The starting design was an 87-residue helical minibinder set against a SnoaL-like domain-containing protein from Bacillales.

Target sequence: MEEKAALLAQHQLDAYNQQNIEEFLEVYSEDVVVRHFPGDEVVYSGKDKLRERYSLLFKNNPNQHAELLSRMVKGNIVIDHEYVTGRSNGQVIKAVAMYEILDNKIQKVWFVK

Starting design: SNEEKIRAINAEIARLQRQLPGAEAKAEPAEAKLAQVRQKVGGKKNLSGSEAKELKQAEDESDKLQVPVIKLKQLRLILRRRAKALQ

Modelled complex:
């Protein structure tokens, strides 16, 4: 489980860094839910919402790059600490994303506030 | 030349794409078994020792056979980027 979970998280990260929307979405479930952490606020629900959001993000930010600073893996959970640069507006983002894998897909994501 | 390098990379991508169906076919029975086991225990708060063992075994076998599939797809993604960078 842990090796598979890390590989799936890495695949979407590599696709993100190539602005490759189809490869990015390949590792997400149809019913994926993205939430904030802590709490239960839903940010996106469903793979179609991810497609809409990330297609626009990739189009508008062709030089965006998320550097993986550290990764923790426990069972089917991956926690990535990322440093994102190259946004068109010059913004730098420090992110912590948590992924839950089920059935060879990312089923849930949490972005730490 | 970059054209020769691109041709070599594309040949490797084609090789990976030819290997992928075989790897997927090897994983399919394990995935089907895992789905069957999950449906049988679906939603139970507590599993018996034998149910928990059967679920764990099905999960481990599916994971073992899926890792090669994921690695092939990941290498293909990396190679496509490398070829694009040479254009």
């Amino acid at each position: 489980m842990e090796e598979k979970a890390a590989l799936l998280a890495q695949h979407q990260l590599d696709a993100y860094n190539q602005q490759n929307i189809e490869e990015f979405l390949e590792v997400y479930s149809e019913d994926v839910v993205v939430r904030h952490f802590p709490g239960d606020e839903v940010v996106y629900s469903g793979k179609d919402k991810l497609r809409e959001r990330y297609s626009l993000l990739f189009k508008n930010n062709p030089n965006q790059h998320a550097e993986l600073l550290s990764r923790m893996v426990k069972g089917n959970i991956v926690i990535d600490h990322e440093y994102v640069t190259g946004r068109s507006n010059g913004q730098v983002i420090k992110a912590v994303a948590m992924y839950e894998i089920l059935d060879n897909k990312i089923q849930k994501v949490w972005f730490v506030k | 030349s970059n054209e020769e390098k691109i041709r070599a990379i594309n040949a490797e991508i084609a090789r990976l794409q030819r290997q992928l169906p075989g790897a997927e076919a090897k994983a399919e029975p394990a995935e089907a078994k895992l789905a069957q086991v999950r449906q049988k225990v679906g939603g139970k708060k507590n599993l018996s020792g034998s149910e928990a063992k059967e679920l764990k075994q099905a999960e481990d076998e599916s994971d073992k056979l899926q890792v090669p599939v994921i690695k092939l797809k990941q290498l293909r993604l990396i190679l496509r980027r490398r070829a694009k960078a040479l254009q």

Its second helix lay along the target's N-terminal helices. Binder V67 and I70 covered the patch around target L7, and binder L77 nestled among target H11, D14, A15, Q18 and E23. Around this core, salt bridges joined binder D63, K71, K73 and R80 to target K4, E3, E26 and E23, respectively. From the first helix, E31 and R38 reached target loop residues N104 and D103. Nothing was measured: all structures and outcomes here are computed predictions.

## Variant 1: positions 63 and 80

Mutating D to A at position 63 and R to A at position 80 weakened predicted binding. A63 still touched target K4 but lost the salt bridge to it and a hydrogen bond to the target's M1 backbone, while A80 gave up the bridge to target E23. Either loss could have been responsible.

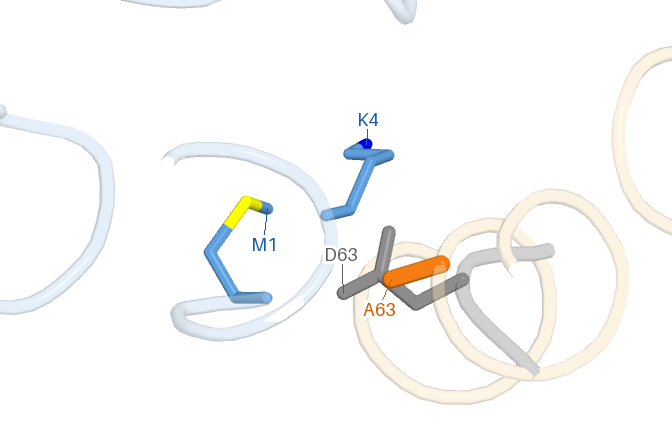
D to A at position 63, with the old side chain gray, the new one orange and target M1 and K4 blue. These views use one predicted model apiece and draw its polar contacts as dashes; only those that persist from model to model count as bonds in the text.

## Variant 2: positions 71 and 77

Against the starting design, K to R at position 71 with L to V at position 77 sharply lowered predicted affinity. R71 preserved lysine's contacts, whereas the shorter V77 no longer packed against target A15 and Q18. That suggests valine was the cause, though it was not tested alone.

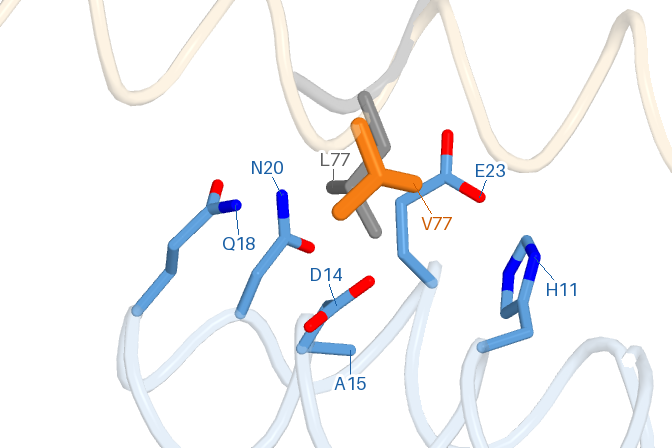
L to V at position 77, near target H11, D14, A15 and Q18.

## Variant 3: positions 21 and 66

P to A at position 21 with Q to M at position 66 strengthened the modelled association. Position 21 had no stable target contact, and M66 rested against target N104 as glutamine had. Alanine may have steadied the helix, or methionine may have packed better. Both were carried into the working design.

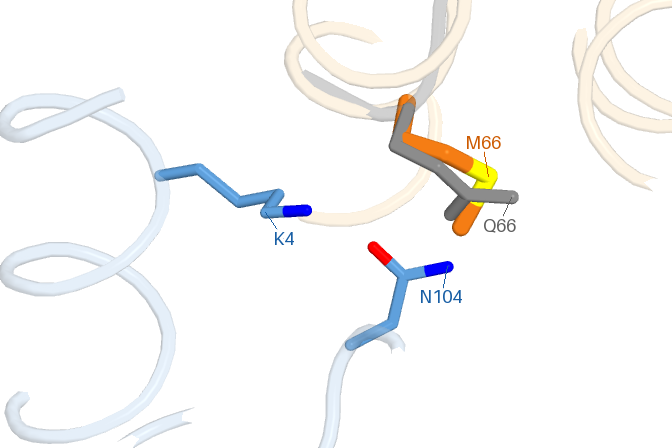
Q to M at position 66, near target K4 and N104.

## Variant 4: positions 70 and 77

With I to E at position 70 and L to I at position 77, affinity was estimated to be far below the working design's. E70 hydrogen-bonded to target H11 but put a charge against the nonpolar target L7 and L8. I77 lost target A15 and Q18, and binder Q74 lost its bond to target D14. Both mutations plausibly disturbed the core.

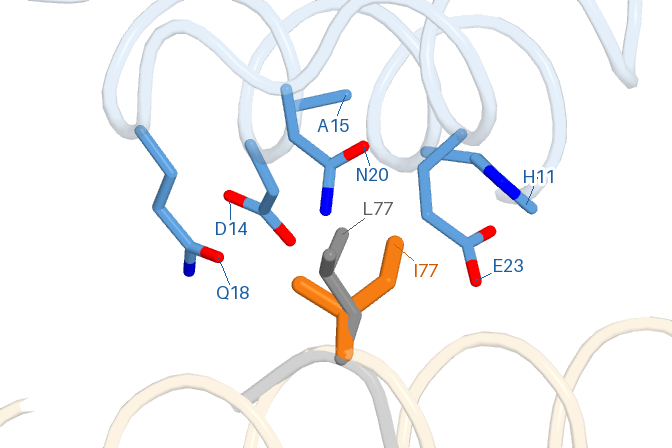
L to I at position 77, near target H11, D14, A15 and Q18.

## Variant 5: position 77

Y in place of L at position 77 was predicted to be highly detrimental. The ring reached target N20 but lost target D14 and Q18, including a backbone hydrogen bond to the latter. Together with the valine and isoleucine variants, this suggested a site suited to leucine's particular shape.

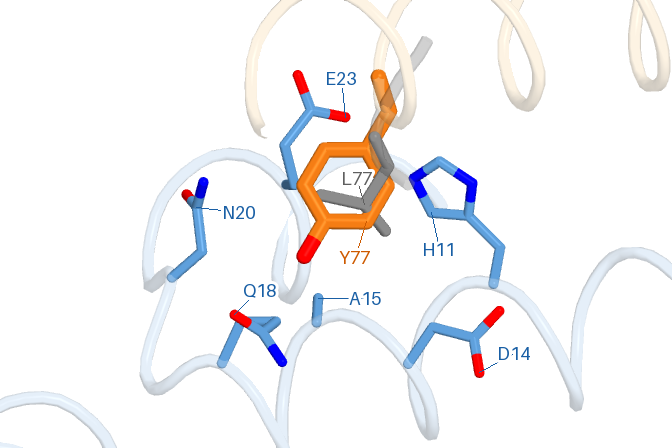
L to Y at position 77, near target H11, A15, Q18 and N20.

## Variant 6: position 38

In silico, affinity declined steeply with R to W at position 38. Tryptophan lay against target L102, which apparently could not make up for the lost salt bridge to target D103.

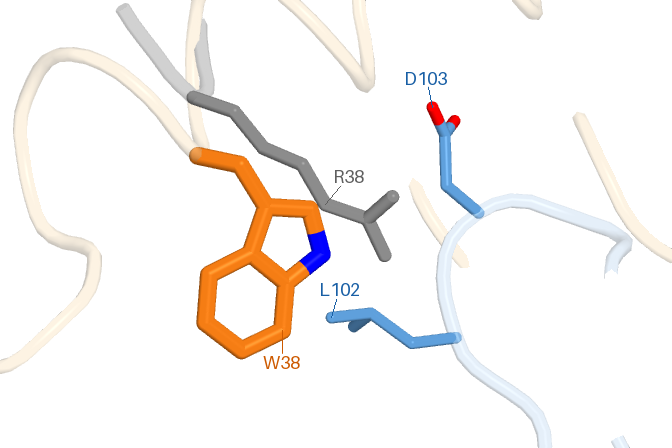
R to W at position 38, near target L102 and D103.

## Variant 7: position 62

S to D at position 62 left predicted binding about where it was, and was not kept. Serine had only grazed target N104, whereas aspartate hydrogen-bonded to it and paired with target K4. The cost of stripping water from the new charge may have cancelled those gains.

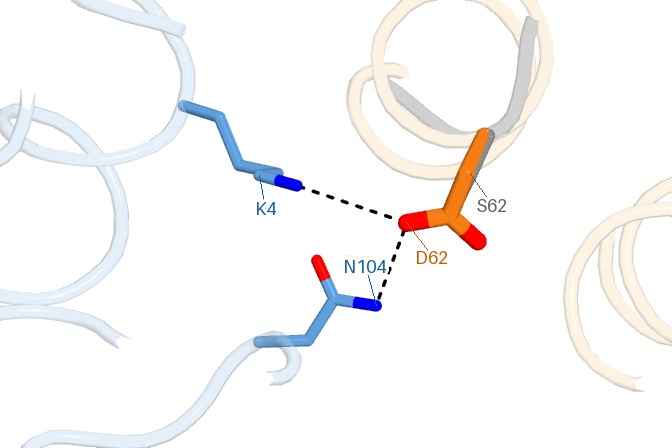
S to D at position 62, near target K4 and N104.

## Variant 8: position 73

With the working design as the baseline, K to M at position 73 greatly lowered computed affinity. Methionine packed against target H11 and E26 but could not form lysine's salt bridge with the latter. Binder Q74 also shifted from target D14 toward L7 and H11. Added packing seemed a poor trade for these polar contacts.

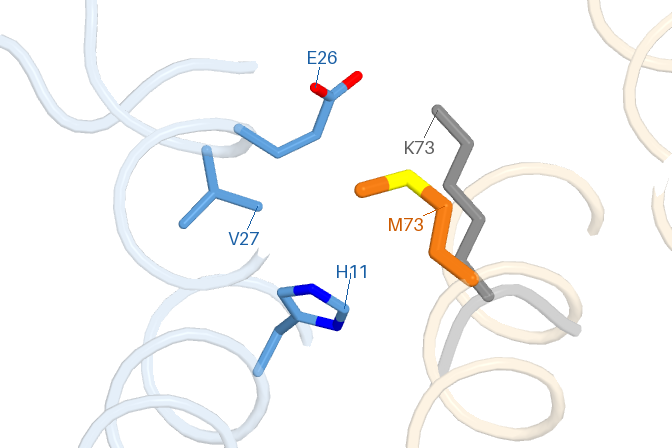
K to M at position 73, near target H11, E26 and V27.

## Variant 9: position 71

K to V at position 71 severely weakened the predicted association. Lysine had paired with target E3 while lying across target L7, a double role unsuited to short, uncharged valine. The variant could not be placed reliably on the target, so its contacts were uncertain.

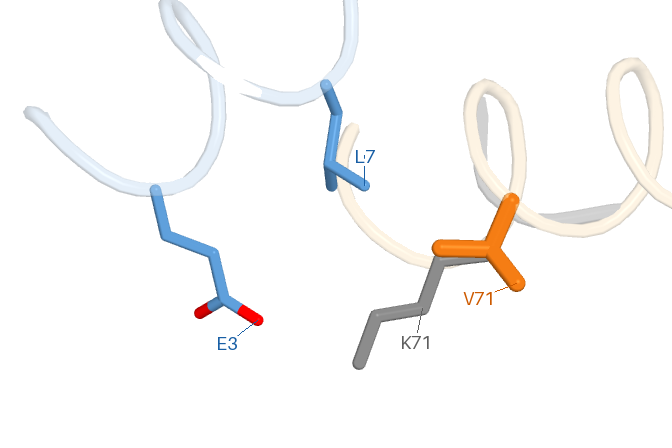
K to V at position 71, with the variant laid onto the earlier pose near target E3 and L7.

## Variant 10: position 31

Affinity after E to Y at position 31 was estimated to be much lower. Tyrosine merely brushed the target loop, forfeiting the hydrogen bond to N104. The effect appeared to spread, as binder Q74 lost its bond to target D14 and binder L77 drew away from target H11.

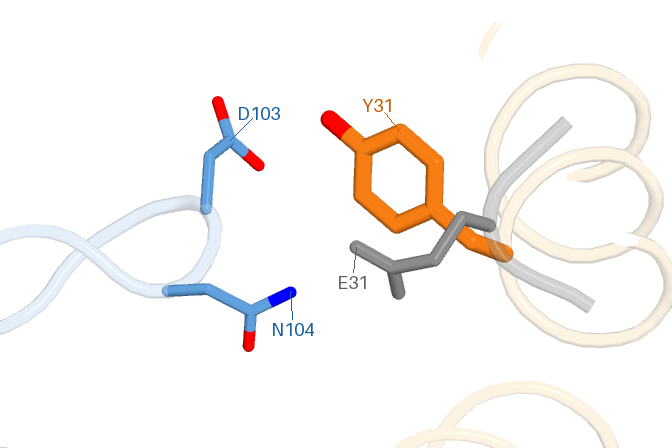
E to Y at position 31, near target D103 and N104.

## Variant 11: position 63

For predicted binding, D to Q at position 63 was strongly detrimental. Glutamine stayed against target M1 and K4 without the hydrogen bond or salt bridge, and binder E59 came near the like-charged target D103. As with alanine earlier, contact alone seemed unable to replace the carboxylate.

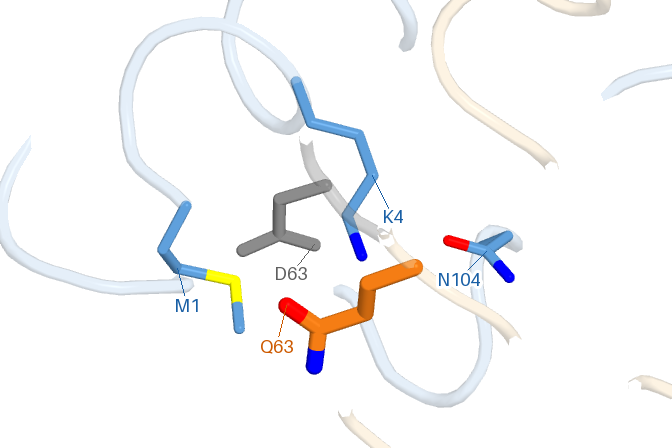
D to Q at position 63, near target M1, K4 and N104.

## Variant 12: position 74

Computed affinity fell a long way with Q to L at position 74. The hydrogen bond to target D14 disappeared and the binder adopted another pose, with leucine against target F37, I79, M98 and V112. A polar residue here may help specify the original placement.

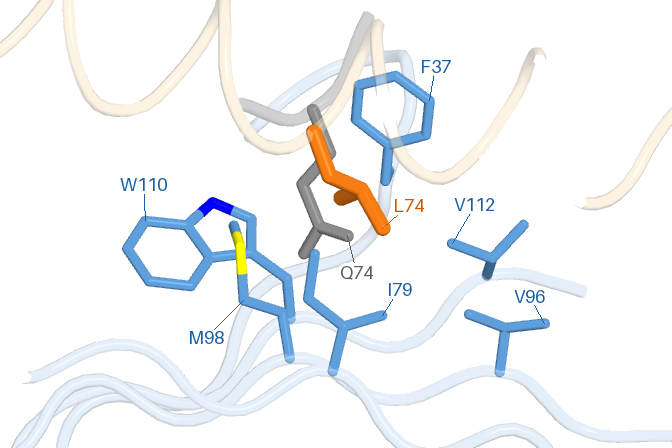
Q to L at position 74, with the old binder laid onto the new pose near target F37, I79, M98 and V112.

## Variant 13: position 78

What I to F at position 78 did to predicted binding was strengthen it. Isoleucine had scarcely reached target Q18, and phenylalanine made no lasting target contact, so the contacts did not explain the gain. F78 joined the working design.

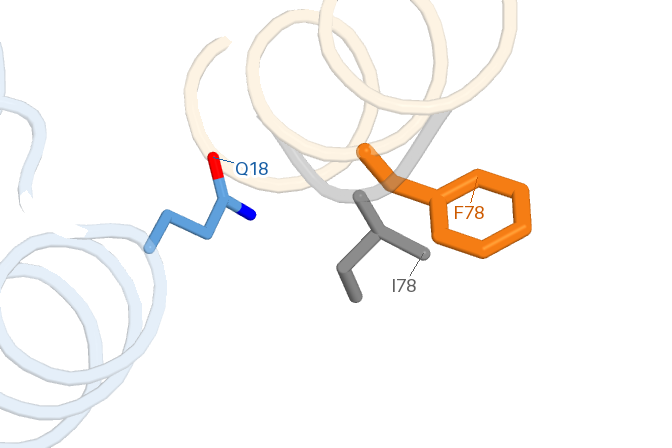
I to F at position 78, near target Q18.

## Variant 14: position 38

Against the updated working design, R to H at position 38 sharply lowered expected affinity. Histidine touched target L102 and hydrogen-bonded to target D103, but the salt bridge was gone, and new contacts elsewhere did not compensate. Like tryptophan, it pointed to a need for arginine's charge and reach.

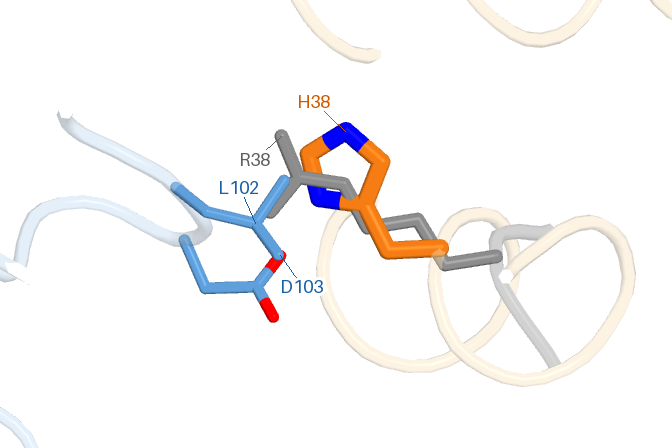
R to H at position 38, with the old binder laid onto the new pose near target L102 and D103.

## Variant 15: positions 10 and 80

N to E at position 10 with R to K at position 80 weakened the modelled association. Binder position 10 had no stable target contact before or after. K80 kept its charge but hardly engaged target E23, which paired with binder R76 instead. Lysine's shorter reach was a plausible cause, though an effect of E10 could not be excluded.

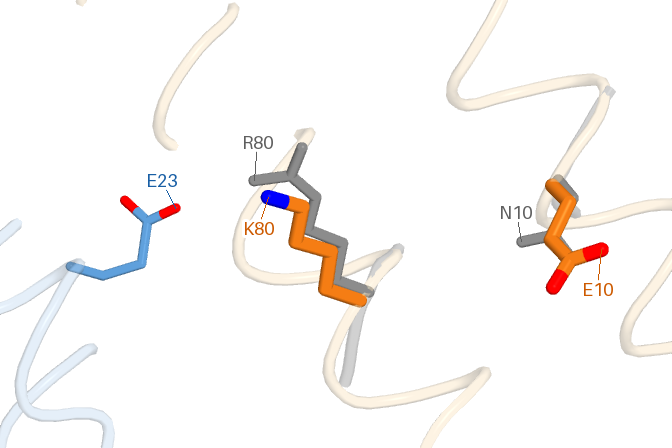
R to K at position 80 and N to E at position 10, shown with target E23.

## Variant 16: position 73

With binder F78 now present, K to M at position 73 gave an estimated affinity below the working design's. The salt bridge to target E26 again gave way to packing against that residue and target H11. The penalty was less severe than before, but still argued for a positive charge.

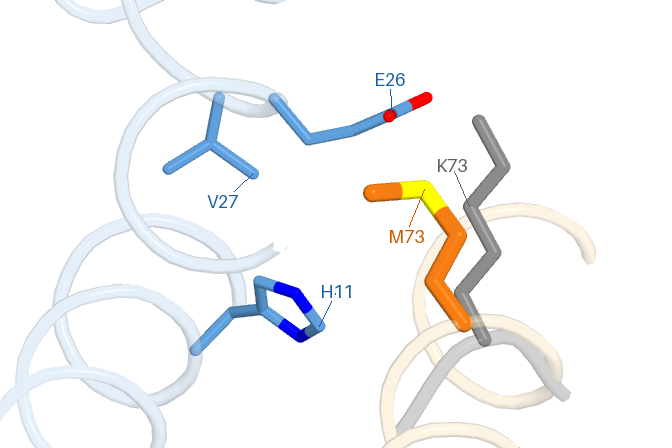
K to M at position 73, beside target H11, E26 and V27.

## Variant 17: position 24

E to R at position 24 was roughly neutral for predicted binding and was not kept. Neither side chain engaged the target consistently, which probably explains why reversing the charge mattered little.

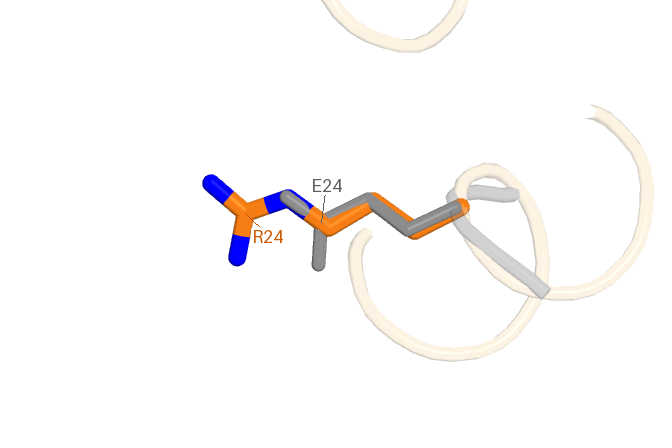
E to R at position 24, with no target residue close enough to draw.

## Variant 18: position 76

In silico, affinity dropped steeply with R to A at position 76. Arginine had only skimmed target E23 in the working design, yet without it binder R80 lost its bridge to that residue and binder L77 lost target H11. R76 may have helped position its neighbors or offset the local negative charge.

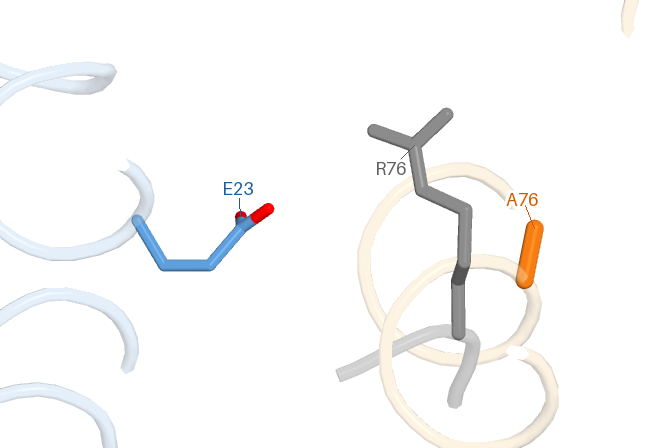
R to A at position 76, near target E23.

## Variant 19: position 74

Q to E at position 74 strengthened predicted binding and was kept. By this stage glutamine made only glancing contact with target L7, Q10, H11 and D14. Glutamate formed a hydrogen bond to target H11, which apparently outweighed its closeness to the negatively charged target D14.

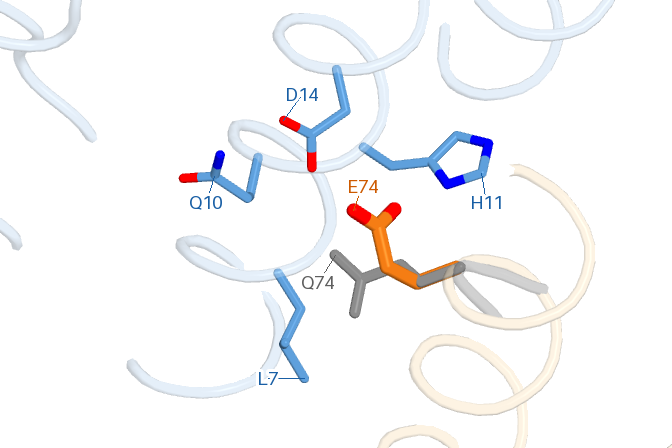
Q to E at position 74, near target L7, Q10, H11 and D14.

## The final design

The best design combined P to A at position 21, Q to M at position 66, Q to E at position 74 and I to F at position 78. It was predicted to bind far better than the start, with a confidently modelled interface in which F78 now lay against target D14.

Final sequence: SNEEKIRAINAEIARLQRQLAGAEAKAEPAEAKLAQVRQKVGGKKNLSGSEAKELKQAEDESDKLMVPVIKLKELRLFLRRRAKALQ

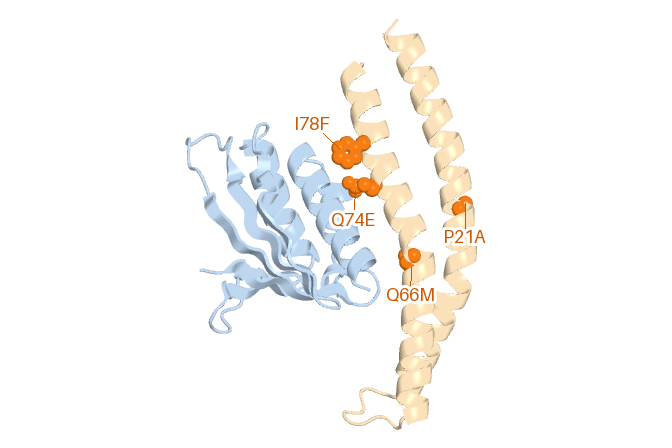
The final complex, with the target pale blue, the binder pale orange and side chains that differ from the start as orange spheres.

## What the target wants

The predictions favored a nonpolar core on the binder's second helix: V67 and I70 over target L7, and leucine at 77 against target A15 and Q18. Beside it, glutamate at 74 suited target H11. Phenylalanine at 78 and the pairing of A21 with M66 also helped, for less clear reasons.

Around the core, they favored complementary polar residues: aspartate at 63 for target K4, glutamate at 31 for target N104, arginine at 38 for target D103, lysines at 71 and 73 for target E3 and E26, and arginines at 76 and 80 near target E23. They argued against trading these charges for packing, reshaping the side chain at 77 or placing leucine at 74, and, less certainly, against putting a charge at 70.